# Designing a minibinder for a bacterial NIPSNAP domain

How can a small helical protein cover a surface that mixes oily side chains with charged ones? This site on a bacterial NIPSNAP domain-containing protein sets aromatic and aliphatic groups beside arginines and lysines. Burying the former is generally favorable, while taking water away from the latter has a cost.

Target sequence: MILEHRTYTFKPGTVDKWMKKYEADGLPVQKRHLNKFVGLYVSELGTLHTTVLMWAYDSLADREARRSAMYADPDWKKFISEVWALDAIQKQEVMIMNPASYSPPL

Starting binder: SELSKEEQKRLAKLKKKYLRKIRKTMREYKRIGANSPSVQEMFFMFLAAAEMAKNEKEARKAFRKFKEEARKALRESLEELAQ

Here is the predicted structure of the unmutated complex.
Amino acid sequence: MILEHRTYTFKPGTVDKWMKKYEADGLPVQKRHLNKFVGLYVSELGTLHTTVLMWAYDSLADREARRSAMYADPDWKKFISEVWALDAIQKQEVMIMNPASYSPPL
Amino acid sequence: SELSKEEQKRLAKLKKKYLRKIRKTMREYKRIGANSPSVQEMFFMFLAAAEMAKNEKEARKAFRKFKEEARKALRESLEELAQ
């Protein structure tokens, strides 16, 4: 399996708004289409105003197919347009990663 | 909902124009290798933002921001390819 590691950097004071929107409207759509939800984490110390969202897939091809289906879903289009309207995210960084052999199973 | 029929028609025409332009840019960026996961997400976010715009002001704002972000994404992609 492969890991998609997404880092979002937010304008101060906006992380909670985005977190609530994702839980209510984003996560349900993503659970219908994507593979394994690994987790969503918010910075407590160090680099602030930052979340890390992780999903796992069987392969790059599995990821491509699933995200393509998600992008076509009207519920995702509504969600992401509302995220855009929040104007909360300053930066997005994405890494596609392979687990080390000694990592817990995805 | 407070849009007149004429306003709704203008909005639909504007959306169709912007969606066509965003898709054309996405194909061009893919052709030249500017298609990282972040760049793909940007394109699909702005396609959704344009499609879901409630009025002409929102549609124009989304497209203006799209042009800014697409230019930035292209510059960053070309810098990466040059390494």

The binder meets the target's helices and strands mainly through its own helix 2, with help from helix 3. The structures and outcomes here are model predictions, and experiments might show something different. Each variant is made from, and compared with, the best design so far. Residues belong to the binder unless identified as the target's.

## 1. Arginine in place of Glu51

Glu51, on helix 2, lies against the target's Lys77 and forms a salt bridge with it. What happens if its charge is reversed?

Prediction: The mutation is very harmful, and the modelled binder has no reliable position on the target. The likely cause is that an attraction to the lysine becomes a repulsion.

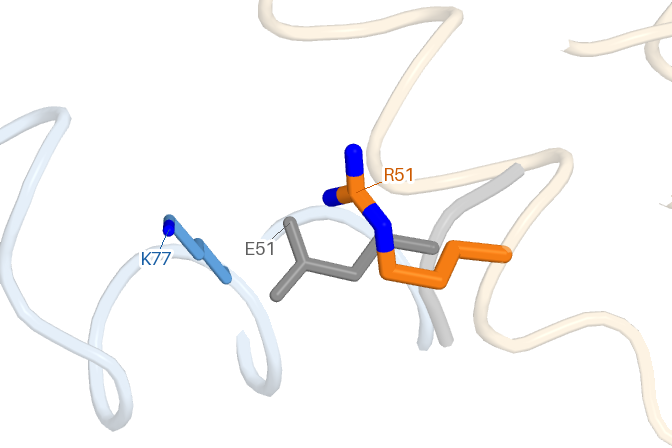
Arginine in place of Glu51 beside the target's Lys77, with the old side chain gray, the new one orange and the target residue blue. Each close-up shows one of several predicted models, with close polar atoms joined by dashes; some don't hold up in repeat predictions, and the text doesn't count them.

## 2. Aspartate in place of Asn55

Asn55 sits in a loop and makes no consistent contact with the target. Does a negative charge matter here?

Prediction: The modelled interface is essentially unchanged, and the mutation is not kept. Aspartate also finds no lasting partner, which probably explains the indifference.

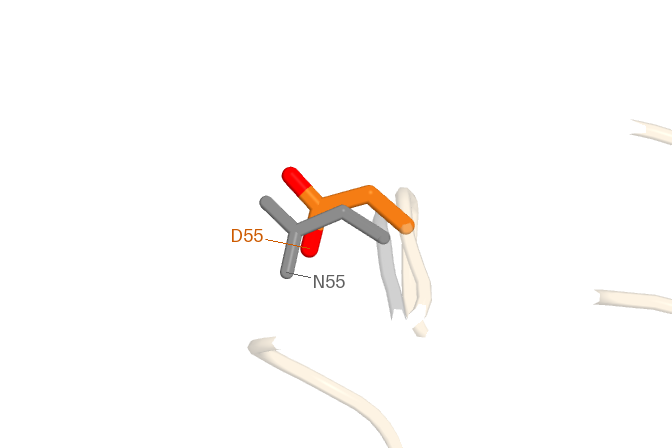
Aspartate in place of Asn55, with no target residue near enough to draw.

## 3. Tryptophan in place of Met45, histidine in place of Met52, arginine in place of Lys61

On helix 2, Met45 touches the target's Ile80, and Met52 the target's Lys77, Lys78 and Ser81. Lys61, on helix 3, meets the target's Trp84. How does the site respond to two rings and a broader cation?

Prediction: Expected binding is far weaker, and no dependable complex emerges. Rigid rings may not fit where flexible methionines do, but the three effects cannot be separated.

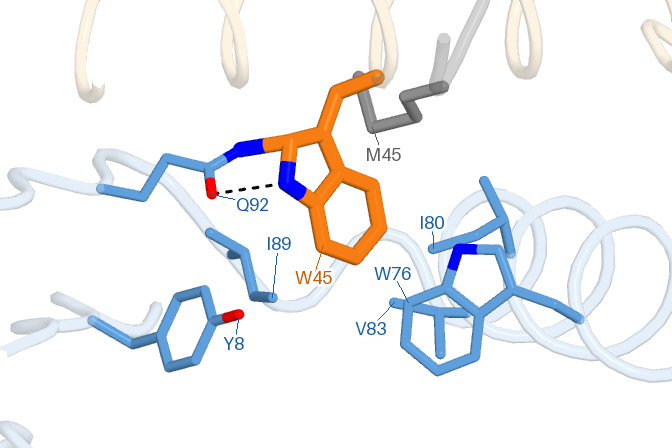
Tryptophan in place of Met45, near the target's Trp76, Ile80 and Val83.

## 4. Valine in place of Ala49

Ala49, on helix 2, offers a methyl group to the target's Trp84. What does a larger, branched side chain do?

Prediction: The modelled interface improves greatly, and this becomes the best design so far. Val49 touches the target's Ser81 as well as its Trp84. Elsewhere, Glu41 gains a hydrogen bond to the target's Gln92, while Ala62 largely loses contact with the tryptophan. Valine probably fills space beside the indole ring that alanine leaves empty.

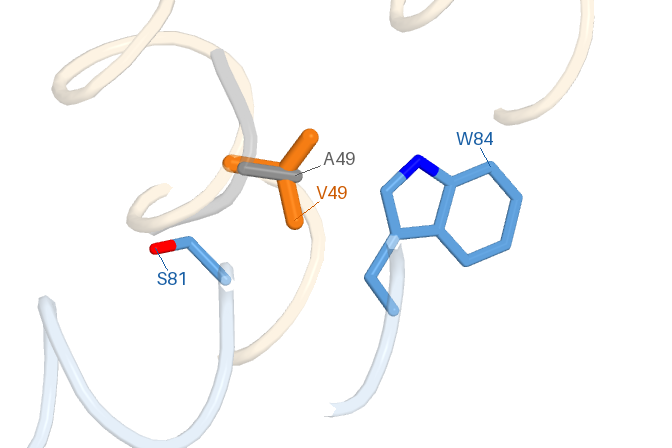
Valine in place of Ala49, with the target's Ser81 and Trp84.

## 5. Aspartate in place of Glu41

Glu41, on helix 2, forms salt bridges with the target's Arg6 and Arg67 and a hydrogen bond with its Gln92. What if the same charge sits on a shorter arm?

Prediction: The mutation is predicted to be helpful, and Asp41 is carried forward with Val49. Its partners are the same, so the contacts alone do not explain the gain. A shorter side chain may give up less freedom on binding.

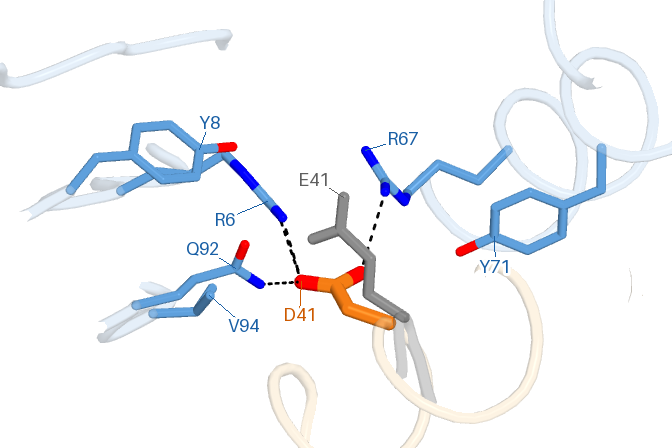
Aspartate in place of Glu41, among the target's Arg6, Arg67, Tyr71 and Gln92.

## 6. Tyrosine in place of Phe44

Phe44, on helix 2, rests against the target's Tyr71. Does adding a hydroxyl make a difference?

Prediction: Computed binding stays about the same, so phenylalanine remains. Tyr44 meets the same partner, suggesting that the ring matters here and the hydroxyl adds little.

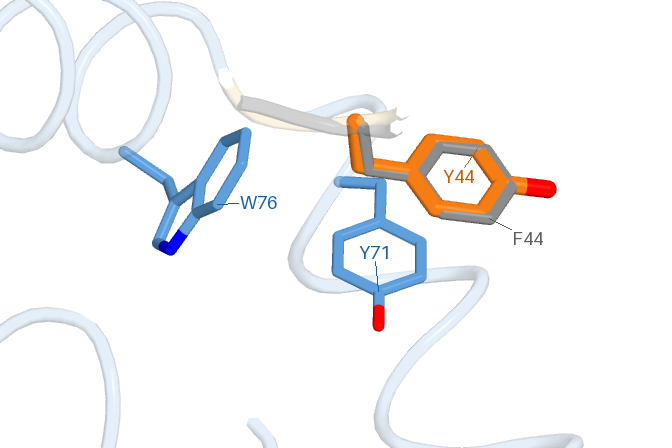
Tyrosine in place of Phe44, with the target's Tyr71 and Trp76.

## 7. Valine in place of Ser38, tyrosine in place of Phe44, phenylalanine in place of Ser77

Ser38, on helix 2, only grazes the target strand carrying Gln92, Glu93 and Val94. Phe44 contacts the target's Tyr71, and the binder's Ser77, on helix 3, has no regular partner on the target. What does extra bulk at all three do?

Prediction: The combination is predicted to be harmless, but brings no gain and is set aside. Val38 settles against the strand, Tyr44 keeps the aromatic contact, and Phe77 stays out of the interface. Added contact need not mean stronger predicted binding.

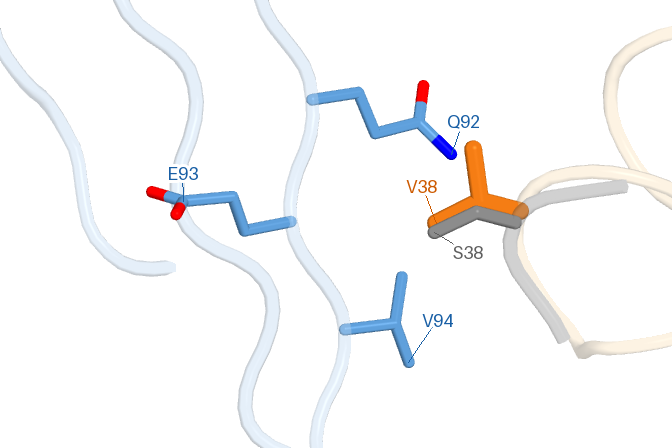
Valine in place of Ser38, beside the target's Gln92, Glu93 and Val94.

## 8. Glycine in place of Glu51

Glu51 pairs with the target's Lys77. What follows from removing its side chain altogether?

Prediction: The modelled interface deteriorates sharply. Gly51 loses hold of the target, and new contacts from Asp41 to the target's Tyr71 and from Ala48 to its Ile80 do not compensate. The missing salt bridge is a likely cause, and glycine may also loosen the helix.

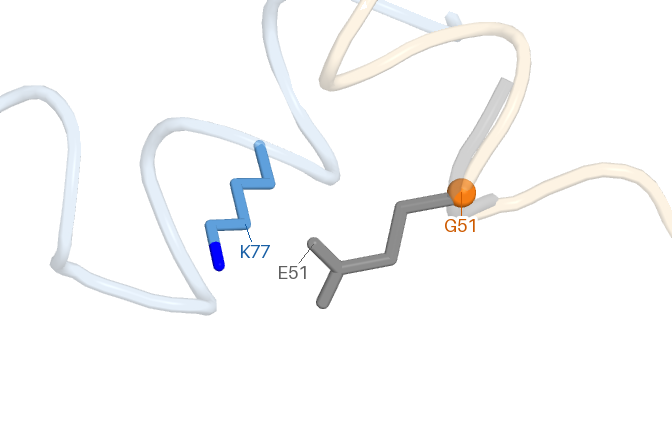
Glycine in place of Glu51, with the target's Lys77.

## 9. Alanine in place of Pro37

Pro37, near the start of helix 2, leans on the target's Val94. How does a methyl group compare with the proline ring?

Prediction: Binding is predicted to be weaker. Ala37 still touches that valine, so no lost partner explains the result. Proline may offer more surface, or help shape the helix's first turn.

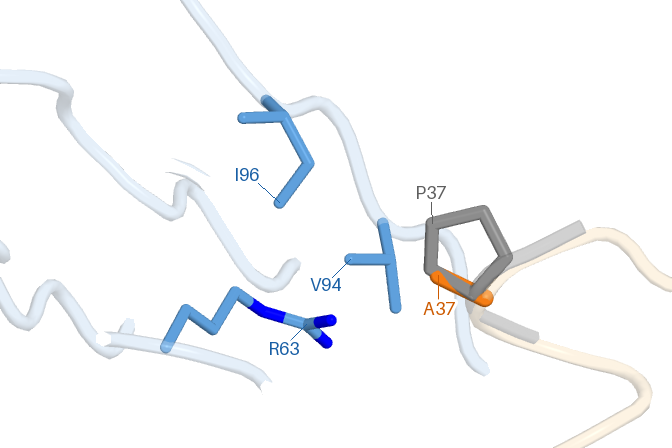
Alanine in place of Pro37, near the target's Arg63, Val94 and Ile96.

## 10. Tryptophan in place of Pro37, arginine in place of Phe44, aspartate in place of Phe46

These helix 2 residues touch the target's Val94, Tyr71 and Trp84, respectively. What comes of introducing a large ring and two charges?

Prediction: Together the mutations are very harmful, leaving the modelled binding arrangement uncertain. Charges probably suit these aromatic contacts poorly, and tryptophan may crowd the strand, though no single mutation can be blamed.

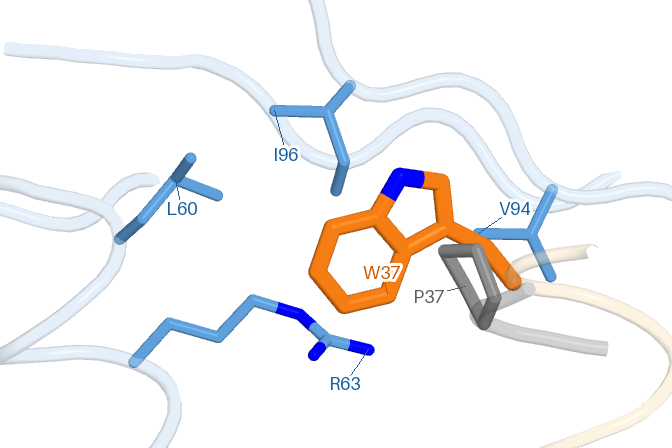
Tryptophan in place of Pro37, with the target's Leu60, Arg63, Val94 and Ile96.

## 11. Methionine in place of Ala48

Ala48, on helix 2, sits against the target's Lys77. What does a long, flexible, nonpolar side chain do here?

Prediction: Modelled binding is much weaker. Met48 reaches the target's Tyr71, Trp76, Lys77 and Ile80, and hydrogen bonds appear from Ser38 to the target's Val94 backbone and from Asp41 to its Tyr71. However, Met45 loses the target's Ile80, and Val49 the target's Ser81. Methionine may act as a wedge, gaining contacts while disturbing its neighbors' fit.

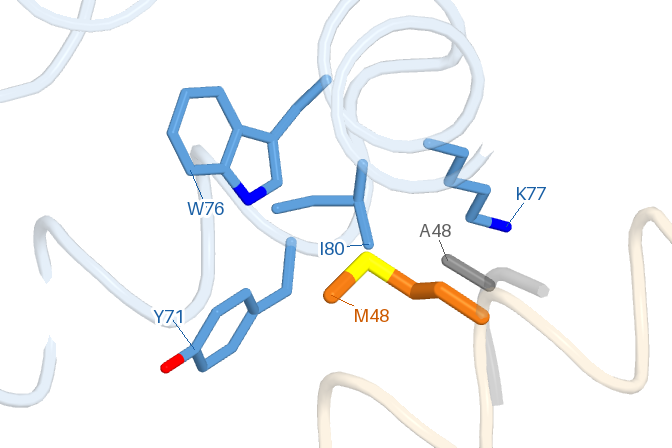
Methionine in place of Ala48, among the target's Tyr71, Trp76, Lys77 and Ile80.

## 12. Isoleucine in place of Glu51

Glu51 gives the target's Lys77 both a surface to lie against and an opposite charge. How does a purely nonpolar side chain fare?

Prediction: The modelled interface deteriorates severely, with no trustworthy placement of the binder. Taken with arginine and glycine, this suggests that bulk cannot substitute for the negative charge.

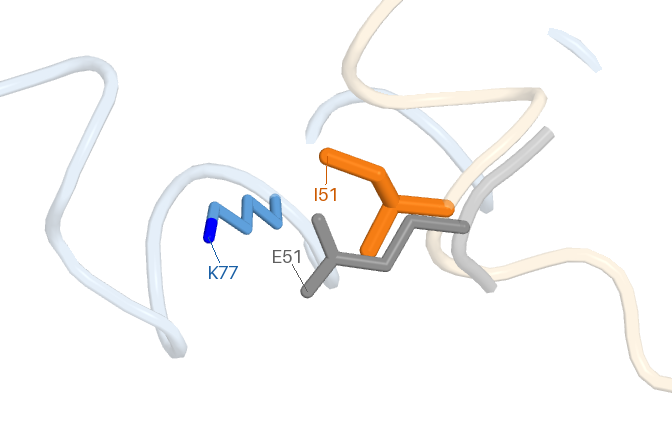
Isoleucine in place of Glu51, with the target's Lys77.

## 13. Arginine in place of Ser38, asparagine in place of Asp41, methionine in place of Ala62

Ser38 brushes the target's Gln92, Glu93 and Val94, and Ala62, on helix 3, skims its Trp84. Asp41 engages the target's Arg6, Arg67 and Gln92. What if the two small residues grow and the acid becomes an amide?

Prediction: Expected binding is far weaker, and the binder cannot be placed with any certainty. Removing a negative charge and adding a positive one near the target's arginines is a plausible cause, but neither change is tested alone.

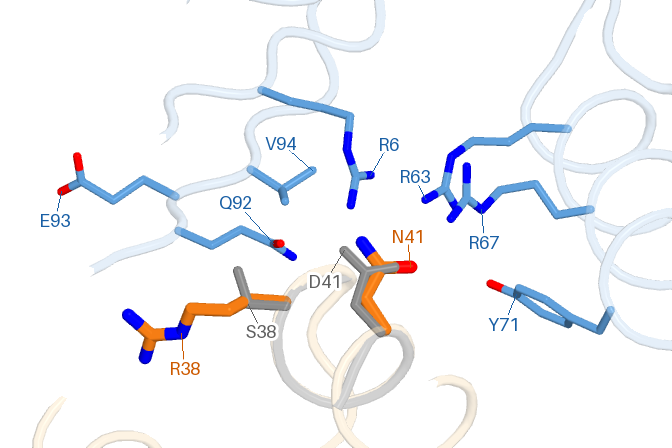
Asparagine in place of Asp41 and arginine in place of Ser38, overlaid on the earlier design's pose near the target's Arg6, Arg63, Arg67 and Gln92.

## 14. Leucine in place of Pro37, leucine in place of Val49, glutamine in place of Glu51

Pro37 touches the target's Val94, Val49 its Ser81 and Trp84, and Glu51 its Lys77. What is the net effect of two larger nonpolar groups and a neutral amide?

Prediction: The set is predicted to be very harmful. Leu37 additionally reaches the target's Arg63 and Ile96, and Leu49 its Ile80, while Asp41 gains a hydrogen bond to the target's Tyr71. Gln51 still lies against the lysine, but a hydrogen bond replaces the salt bridge. Charge loss would fit the other results at position 51, although either leucine could contribute.

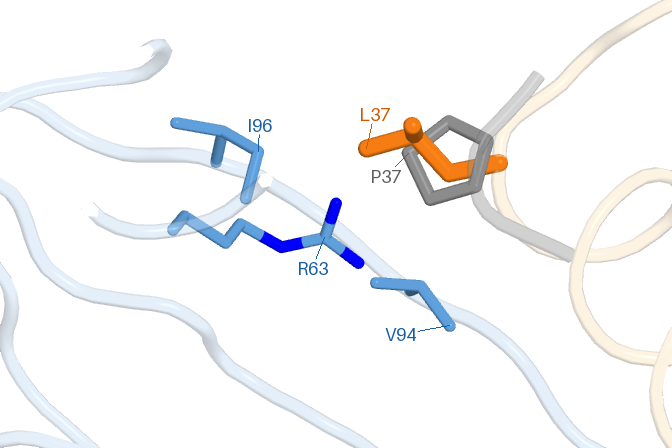
Leucine in place of Pro37, with the target's Arg63, Val94 and Ile96.

## 15. Valine in place of Ser38, tyrosine in place of Phe46, valine in place of Ala50

Along helix 2, Ser38 lightly touches the target's Gln92, Glu93 and Val94, Phe46 lies against its Trp84, and Ala50 makes no persistent target contact. What do two valines and an aromatic hydroxyl bring?

Prediction: Computed binding is stronger, and all three mutations enter the best design so far. Val38 makes fuller contact with those strand residues, Tyr46 keeps the tryptophan contact and adds a hydrogen bond to it, and Val50 remains outside the interface. Since Val38 brings no gain in variant 7's combination, the hydrogen bond is a tempting explanation, but no variant isolates it.

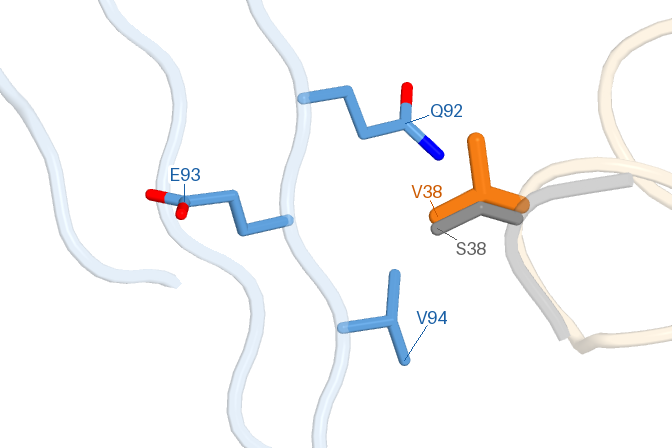
Valine in place of Ser38, with the target's Gln92, Glu93 and Val94.

## 16. Valine in place of Ala62

From helix 3, Ala62 only just reaches the target's Trp84. What does enlarging it do?

Prediction: The modelled interface is about as good as before, and alanine stays. Val62 rests on the tryptophan while Lys61 loses it, so one contact may simply replace another.

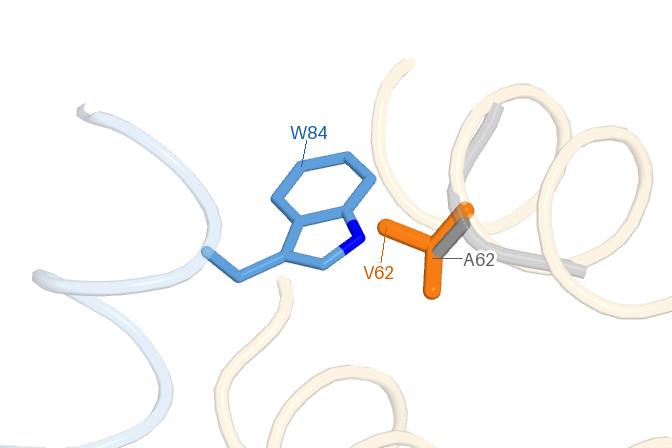
Valine in place of Ala62, beside the target's Trp84.

## 17. Leucine in place of Phe44, serine in place of Ala62, valine in place of Lys65

Phe44 meets the target's Tyr71. On helix 3, Ala62 grazes the target's Trp84 and Lys65 lies against it. What happens when the partners of both rings change?

Prediction: Binding is predicted to be much weaker. Each new residue touches its predecessor's partner, but Val38 and Asp41 lose their contacts with the target's Gln92, and Val49 loses the target's Ser81. The binder may sit differently, though which mutation is responsible is unresolved.

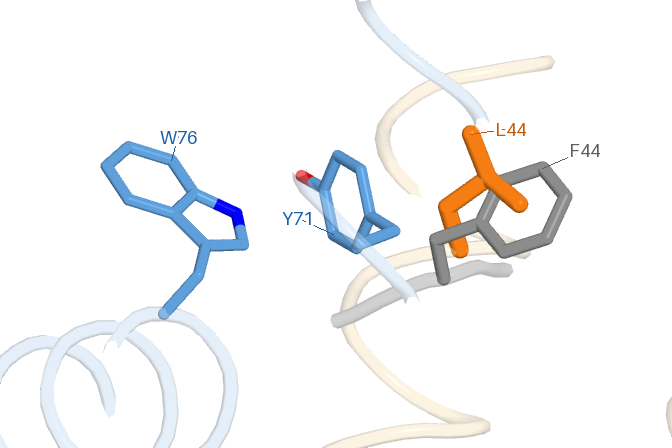
Leucine in place of Phe44, with the target's Tyr71 and Trp76.

## What does this target want from a binder?

The best design overall is variant 15, which differs from the start by Val38, Asp41, Tyr46, Val49 and Val50. Its interface is modelled with confidence, and its predicted binding is far stronger than the starting design's.

Final binder: SELSKEEQKRLAKLKKKYLRKIRKTMREYKRIGANSPVVQDMFFMYLAVVEMAKNEKEARKAFRKFKEEARKALRESLEELAQ

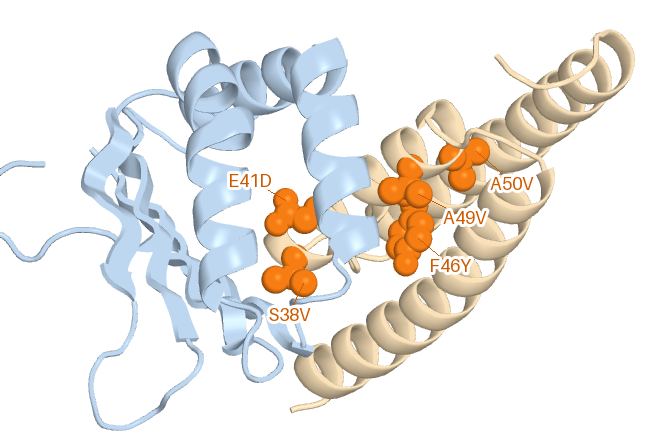
The final complex, with the target pale blue, the binder pale orange and side chains that differ from the start as orange spheres.

The predictions favor a helix with acids facing the target's positive charges: a short aspartate at binder position 41 for the target's Arg6 and Arg67, and glutamate at 51 for its Lys77. Every variant that replaces Glu51 has far weaker predicted binding.

They also favor a close, largely nonpolar fit around the target's Trp84. Valine at 49 gives the largest gain from a single mutation, and Met45, Tyr46, Lys61 and Lys65 complete the surroundings. Elsewhere, they favor proline at 37 against the target's Val94 and accept phenylalanine or tyrosine at 44 against its Tyr71. Val38, Tyr46 and Val50 are supported only as a group, and the flexible Met45 and Met52 are never varied alone.

The predictions argue against removing or reversing the charge at 51 and against a long side chain at 48. Less directly, the combined mutations warn against neutralizing position 41 or putting charges at 44 and 46. On this site, matching charge and size appears to matter more than touching as much of the target as possible.